Side-chain replacements in a minibinder against an ArsR family regulator

The target is an ArsR family transcriptional regulator from Nitrososphaerota.

Target sequence: MYVGNILAILDKKKSKENINDVYETVYVATHPTRLNILIRLESGKVYASKLEEMINVDRKIISFHLSKLEKAGLVASEYGLMTSKTRPMAVRYYSLTTEGEKMVKKLKSILSD

Starting binder: MPKPKALKLGESATYKVKSNDEARRFRQAALRVARENGLRGYLSFRDDDDGTLTVKFIDDAEMDRVAASKDPKQLVLPL

Co-folded model of the target and the binder:
């Protein structure tokens, strides 16, 4: 059952030279913390310190996982202005890429079966 | 991807985007168009769940209000 669903994910790539890359991307997405981040991002973009709060991990840990997700092409970031107290500051917002959305949907389908 | 137009201060325009990727590309294109037209201030972007993206050219006072709201659907970028 789980093997069949993983093979279905690999078939969606439809490229022999990408099997190693697909394995790496699935590996990145299935880490418990990173999967939690991906699921939280389904509702829209979230800035980094809000993700710390939502996932209940410190900044160093969340930054590490977000870096891995971004390198794998599953999330992307943008800077935007947020007023903290009395002055604007640049903050980094994260959102799912198209590939990240596809990955989350597939993984959730596997878990709900 | 829709093509952004240069806005007047306080003007809004609404666009449709198909994905987060397209929305990010659009925001960068909108900034480029505004900067090429010599505009100063900020662009405020609002993403709605239906793929609607609203752009508004705003001044410092409105930037302070929008950025203070911490609304996850809003993004304010400087020109």
């Amino acid at each position: 059952m789980y093997v069949g669903n993983i093979l279905a994910i690999l078939d969606k790539k439809k490229s022999k030279e990408n099997i190693n890359d697909v394995y790496e991307t699935v590996y990145v997405a299935t880490h418990p913390t990173r999967l939690n981040i991906l699921i939280r991002l389904e509702s829209g973009k979230v800035y980094a310190s809000k993700l710390e709060e939502m996932i209940n991990v410190d900044r160093k840990i969340i930054s590490f996982h977000l870096s891995k997700l971004e390198k794998a092409g599953l999330v992307a970031s943008e800077y935007g202005l947020m007023t903290s107290k009395t002055r604007p500051m640049a903050v980094r917002y994260y959102s799912l890429t198209t590939e990240g959305e596809k990955m989350v949907k597939k993984l959730k389908s596997i878990l709900s079966d | 991807m829709p093509k952004p137009k240069a806005l007047k201060l306080g003007e809004s325009a609404t666009y449709k985007v198909k994905s987060n990727d397209e929305a990010r590309r659009f925001r960068q294109a909108a900034l480029r168009v505004a900067r090429e037209n010599g505009l100063r201030g900020y662009l405020s972007f609002r993403d709605d769940d239906d793929g609607t993206l609203t752009v508004k050219f705003i001044d410092d006072a409105e930037m302070d209000r929008v950025a203070a709201s911490k609304d996850p659907k809003q993004l304010v970028l400087p020109l």

None of these binders has been made or tested, and all structures and binding effects are predictions.

The first variant is Asp64Lys, in the binder's second helix, where the aspartate only grazes the target's Thr83. Following this replacement, the target is predicted to be bound better than by the starting design. The lysine also only grazes Thr83, so the contacts do not explain the gain, though the reversed charge may contribute. This variant becomes the reference, the best design so far, on which later replacements are made.

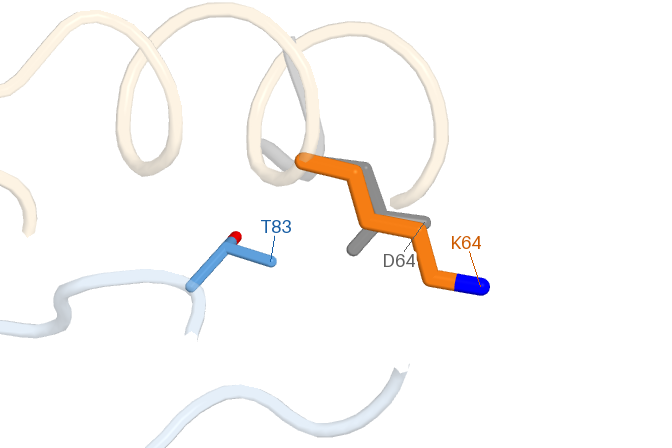
Asp64Lys beside the target's Thr83, with the old side chain in gray, the new one in orange and target residues in blue. Here and below, any dashes link polar atoms that lie close in one sampled model; a bond that most other predictions lack is treated as absent in the text.

Lys70Arg changes a binder loop residue that rests against the target's Met82. The variant seems, in the model, to bind about as strongly as the reference. Arginine keeps that contact and adds a hydrogen bond to the target's Thr83 backbone, to no evident benefit. Either long, positive side chain appears to serve, and Lys70 stays.

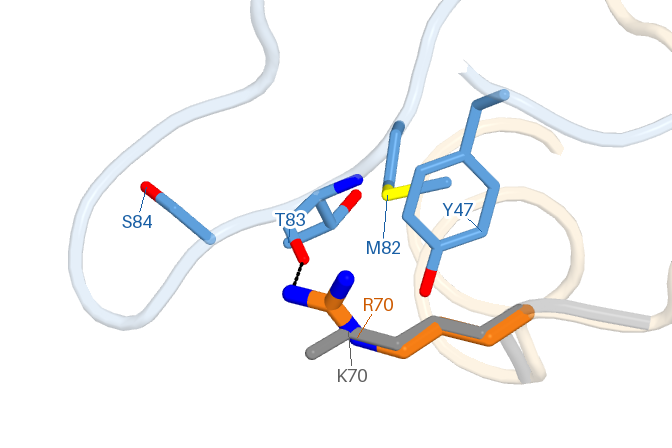
Lys70Arg with the target's Tyr47, Met82, Thr83 and Ser84.

Lys70Val replaces the same lysine lying against Met82. This weakens predicted affinity. Valine touches the target's Met82 and Tyr47, but the binder's Leu75 loses contact with the target's Glu78. Since arginine is tolerated, the position probably prefers length or positive charge to a short, branched side chain.

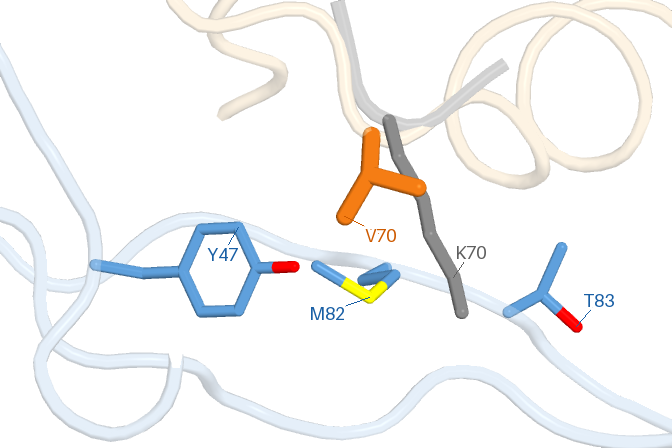
Lys70Val with the target's Tyr47, Met82 and Thr83.

Ala67Ser lies in the binder's second helix, where alanine touches the target's Met82 and Thr83 and forms a backbone-to-backbone hydrogen bond with Thr83. Compared with the reference, the variant shows a gain in predicted affinity. Serine keeps that bond, sits against the target's Leu81 and Met82, and adds hydrogen bonds to both the backbone and side chain of Thr83. A hydroxyl likely suits this close approach because it reaches polar partners with little added bulk. The reference now carries Asp64Lys/Ala67Ser.

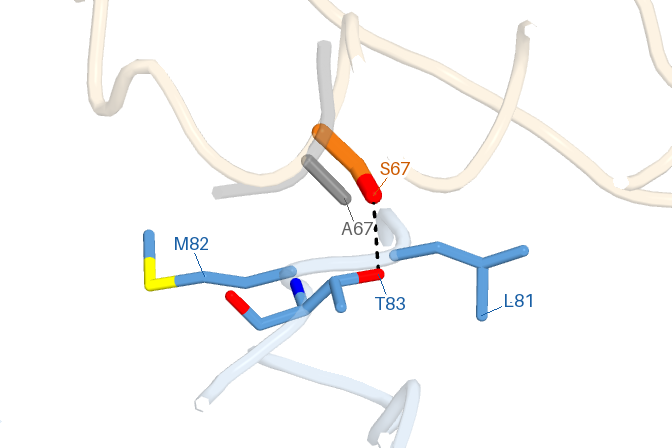
Ala67Ser with the target's Leu81, Met82 and Thr83.

Lys73Leu alters a binder loop residue that brushes the target's Lys45. The modelled interface is plausibly as stable as before. Leucine makes equally little contact, and the binder's Arg27 is no longer close to the like charge of Lys45. Position 73 seems too peripheral for this change to matter, and the reference keeps its lysine.

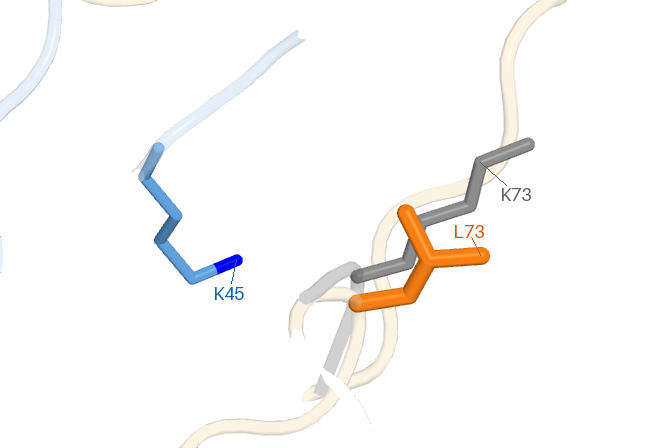
Lys73Leu beside the target's Lys45.

Asp21Glu is in the binder's first helix, where aspartate lies against the target's Thr97 and hydrogen-bonds to the backbone and side chain of Thr98. Engineered into the reference, it loosens predicted binding. Glutamate loses these interactions and merely skims Thr98. The charge is unchanged, so the extra methylene probably carries the carboxylate past its partners.

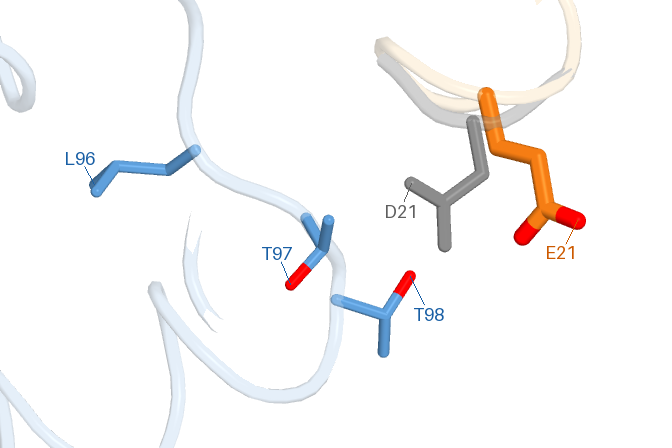
Asp21Glu with the target's Leu96, Thr97 and Thr98.

Asp21Leu replaces that same hydrogen-bonding aspartate with a nonpolar residue of similar shape. After this change, the target is expected to be bound far worse than by the reference. The model finds no reliable placement for the binder, so new contacts cannot be read. Together with the glutamate result, this suggests a need for both short reach and hydrogen-bond acceptors. Asp21 stays.

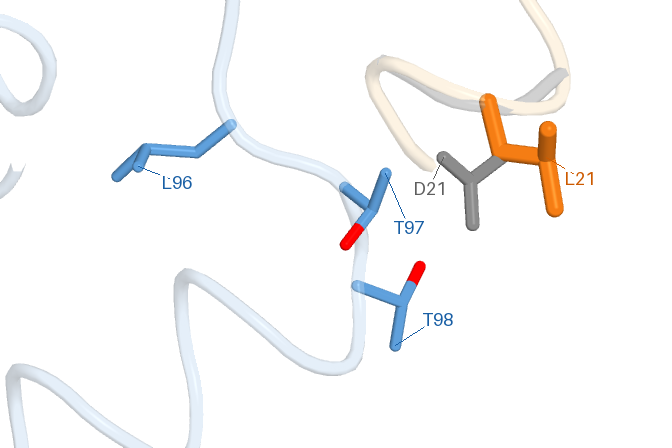
Asp21Leu, laid onto the earlier design's pose, with the target's Leu96, Thr97 and Thr98.

Lys64His returns to the binder's position 64, whose lysine rests against the target's Thr83 in the current reference. This variant appears to bind about as strongly in the prediction. Histidine makes only glancing contact with the target's Thr83, Thr86 and Pro88. As histidine is mostly neutral, the earlier gain may owe more to removing aspartate than to adding a positive charge. Lys64 is retained.

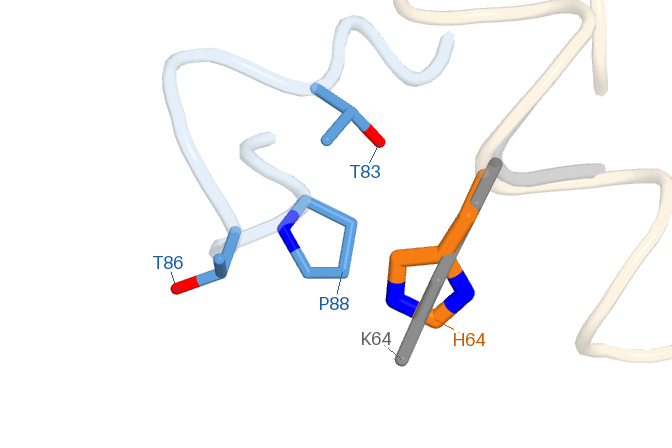
Lys64His with the target's Thr83, Thr86 and Pro88.

Leu77Phe sits in the binder's fourth strand, where leucine lightly touches the target's Tyr79 and Gly80. The replacement greatly weakens predicted affinity. No dependable bound arrangement emerges, and leucine's faint contacts do not account for such a loss. The larger ring may disturb the binder's own packing or displace neighboring Val76, which hydrogen-bonds backbone to backbone with the target's Leu81.

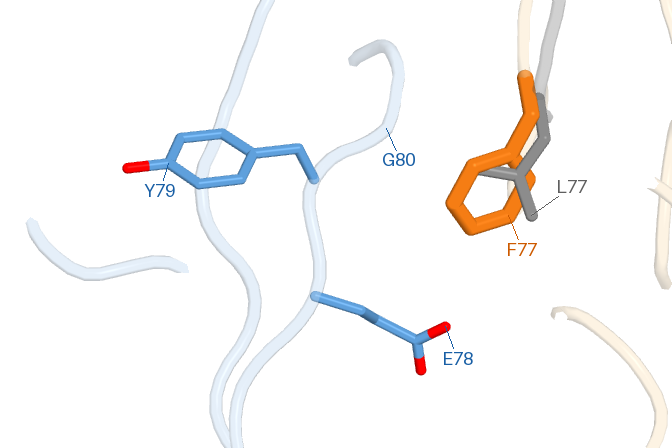
Leu77Phe with the target's Glu78, Tyr79 and Gly80.

Arg24Ser shortens a residue of the binder's first helix that lies across the target's Ala76 and Glu78 and hydrogen-bonds to Ser95. Relative to the reference, the variant shows a large loss of computed affinity. The binder's position on the target becomes uncertain. Serine is presumably too short to cover these strand residues or reach Ser95, and it removes a positive charge near Glu78.

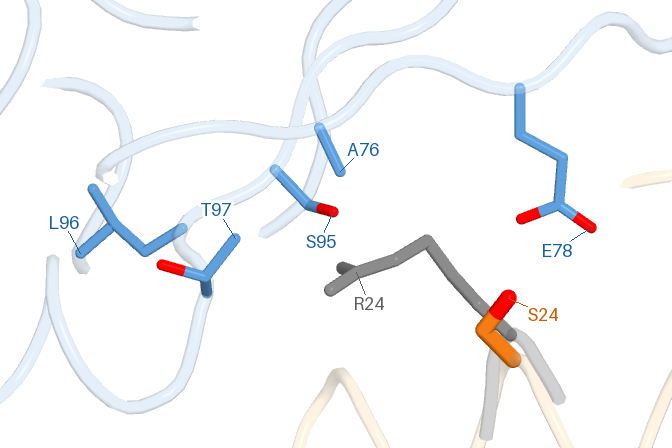
Arg24Ser with the target's Ala76, Glu78, Ser95, Leu96 and Thr97.

Asn20Ala, in the same binder helix, replaces an amide that hydrogen-bonds to the target's Leu96 backbone and to Glu101. The resulting interface is predicted to be less stable. Alanine hardly reaches either residue. The binder's Asp21 gains packing against the target's Thr98, and its Arg24 gains a hydrogen bond to the Leu96 backbone, but these apparently do not make up for the amide.

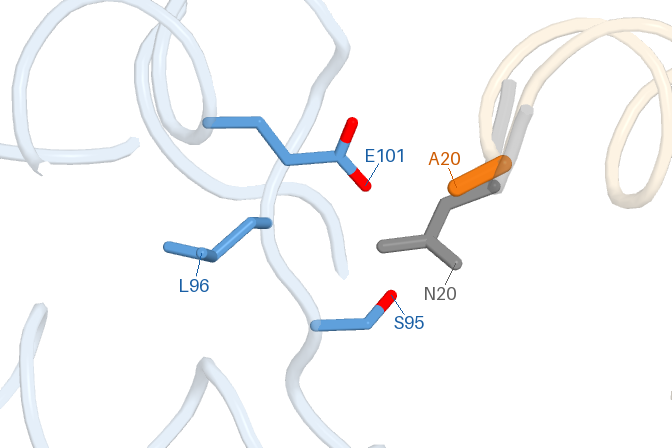
Asn20Ala with the target's Ser95, Leu96 and Glu101.

Asn20Val puts a branched hydrocarbon in place of the same link to Leu96 and Glu101. Built into the reference, it loosens binding in the model. Valine nestles against the target's Thr97, Thr98 and Glu101, and the binder's Asp21 and Arg24 adjust as before. Farther off, the binder's Pro72 meets the target's Gly44, while its Arg27 moves away from the target's Lys45 and its Asp47 loses a salt bridge to that lysine. Both nonpolar replacements lose ground, suggesting that packing cannot substitute for the asparagine's hydrogen bonds. Asn20 stays.

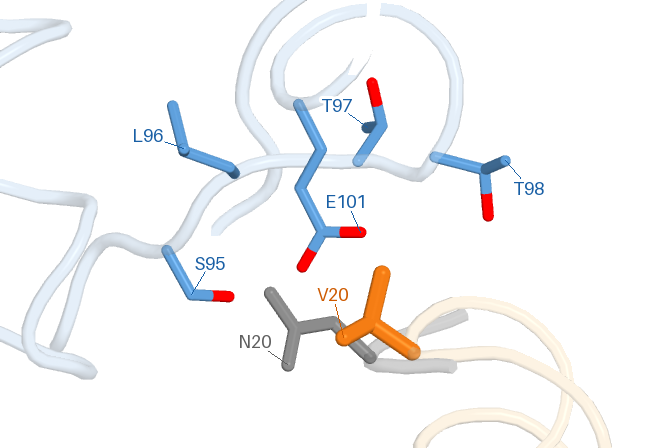
Asn20Val with the target's Ser95, Leu96, Thr97, Thr98 and Glu101.

Asp47Asn neutralizes the residue in the binder's second strand that forms the salt bridge with the target's Lys45. With this replacement, the target is predicted to be bound worse than by the reference. Asparagine holds no lasting contact. The binder's Arg27 leaves Lys45 and takes over from Arg24 in packing against the target's Glu78, its Gln74 gains a backbone hydrogen bond to Lys45, and its Lys70 leaves the target's Met82. With side-chain size nearly unchanged, the missing charge is the likely cause.

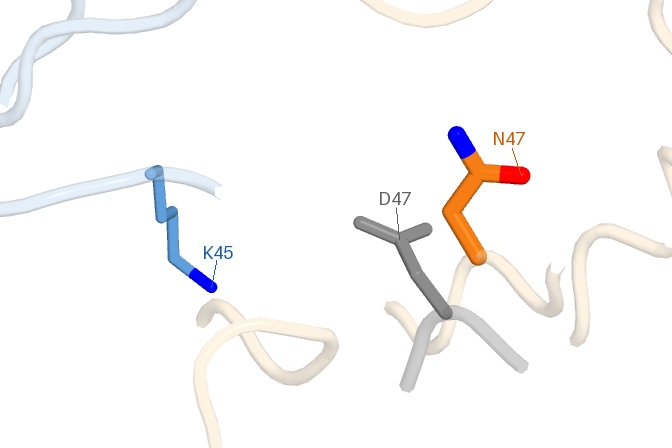
Asp47Asn beside the target's Lys45.

Ala68Val enlarges a residue in the binder's second helix that just reaches the target's Thr83. The variant seems to bind far less strongly in the prediction. Valine presses against the target's Thr83 and Lys85, so added contact does not explain the loss by itself. Its branched side chain may crowd the spot beside Ser67, and it also suits a helix less well than alanine.

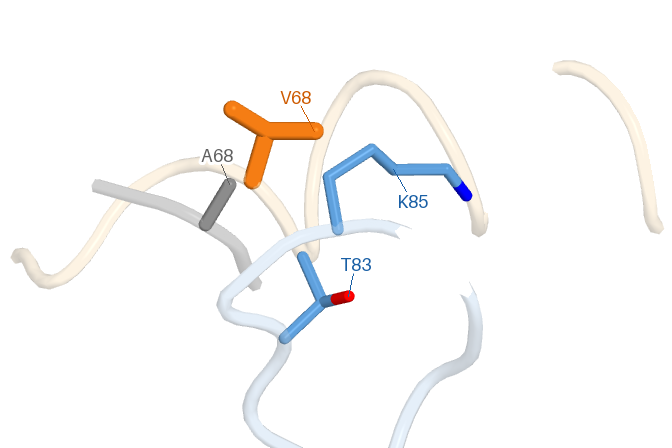
Ala68Val with the target's Thr83 and Lys85.

Ser19Asn changes a binder loop residue in marginal contact with the target's Thr98. Predicted affinity stays about the same. Asparagine is just as marginal, so this edge position probably has room for either small polar residue. The reference keeps Ser19.

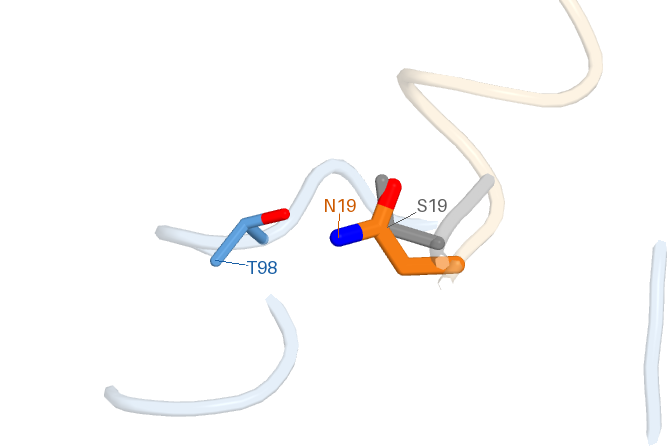
Ser19Asn beside the target's Thr98.

Tyr42Val removes an aromatic ring in the binder's second strand that lies against the target's Leu81. Against the reference, the variant shows a large drop in expected affinity. Valine makes no sustained contact with the target, and the interface shifts. The binder's Gln28 gains a hydrogen bond to the target's Glu78, while Ser67 gains a backbone hydrogen bond to Thr83 and contact with Pro88. Meanwhile, the binder's Arg24 loses its bond to the target's Ser95, Asp47 loses its salt bridge, and Arg27 moves away from Lys45. The ring probably both covers Leu81 and helps hold the binder in position.

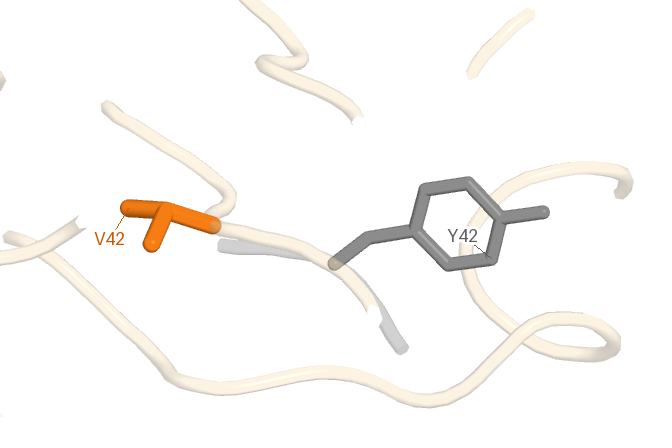
Tyr42Val, with the old binder laid onto the new pose and no target residue close enough to be drawn.

The best design overall is Asp64Lys/Ala67Ser. It is predicted to bind far better than the starting design, with a confidently modelled interface.

Final binder: MPKPKALKLGESATYKVKSNDEARRFRQAALRVARENGLRGYLSFRDDDDGTLTVKFIDDAEMKRVSASKDPKQLVLPL

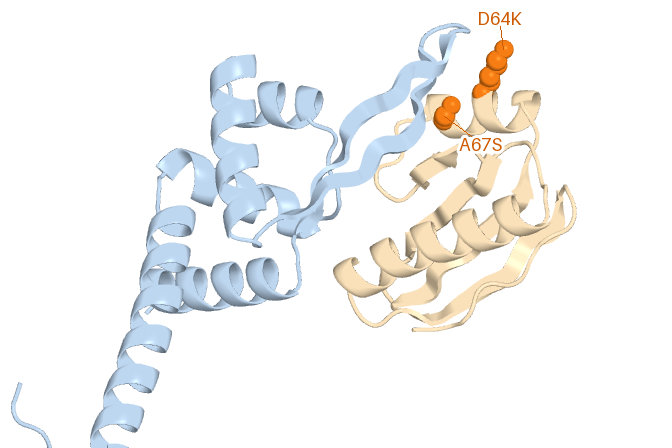
The whole final complex, with the target in pale blue, the binder in pale orange and the changed side chains at positions 64 and 67 as orange spheres.

The predictions favor a binder that meets the target's Ser95 to Glu101 stretch with well-fitted polar groups: an amide at binder position 20, a short carboxylate at 21 and a long arginine at 24. They also favor a negative charge at 47, facing the target's Lys45, and a large ring at 42, covering Leu81. The binder's Met63, Val76 and Pro78 also surround Leu81, its Leu75 lies against the target's strands, and its Arg27 pairs with Glu78, though none of these is varied here.

Around the target's Met82 and Thr83, the predictions favor a small hydroxyl at binder position 67, alanine at 68, lysine or arginine at 70, and lysine or histidine over aspartate at 64. Positions 19 and 73 tolerate the replacements tried. The changes to avoid are nonpolar residues at 20 or 21, extra length at 21, shorter side chains at 24, 42 or 70, loss of charge at 47, and added bulk at 68 or 77, where even a lightly touching residue can be costly to enlarge.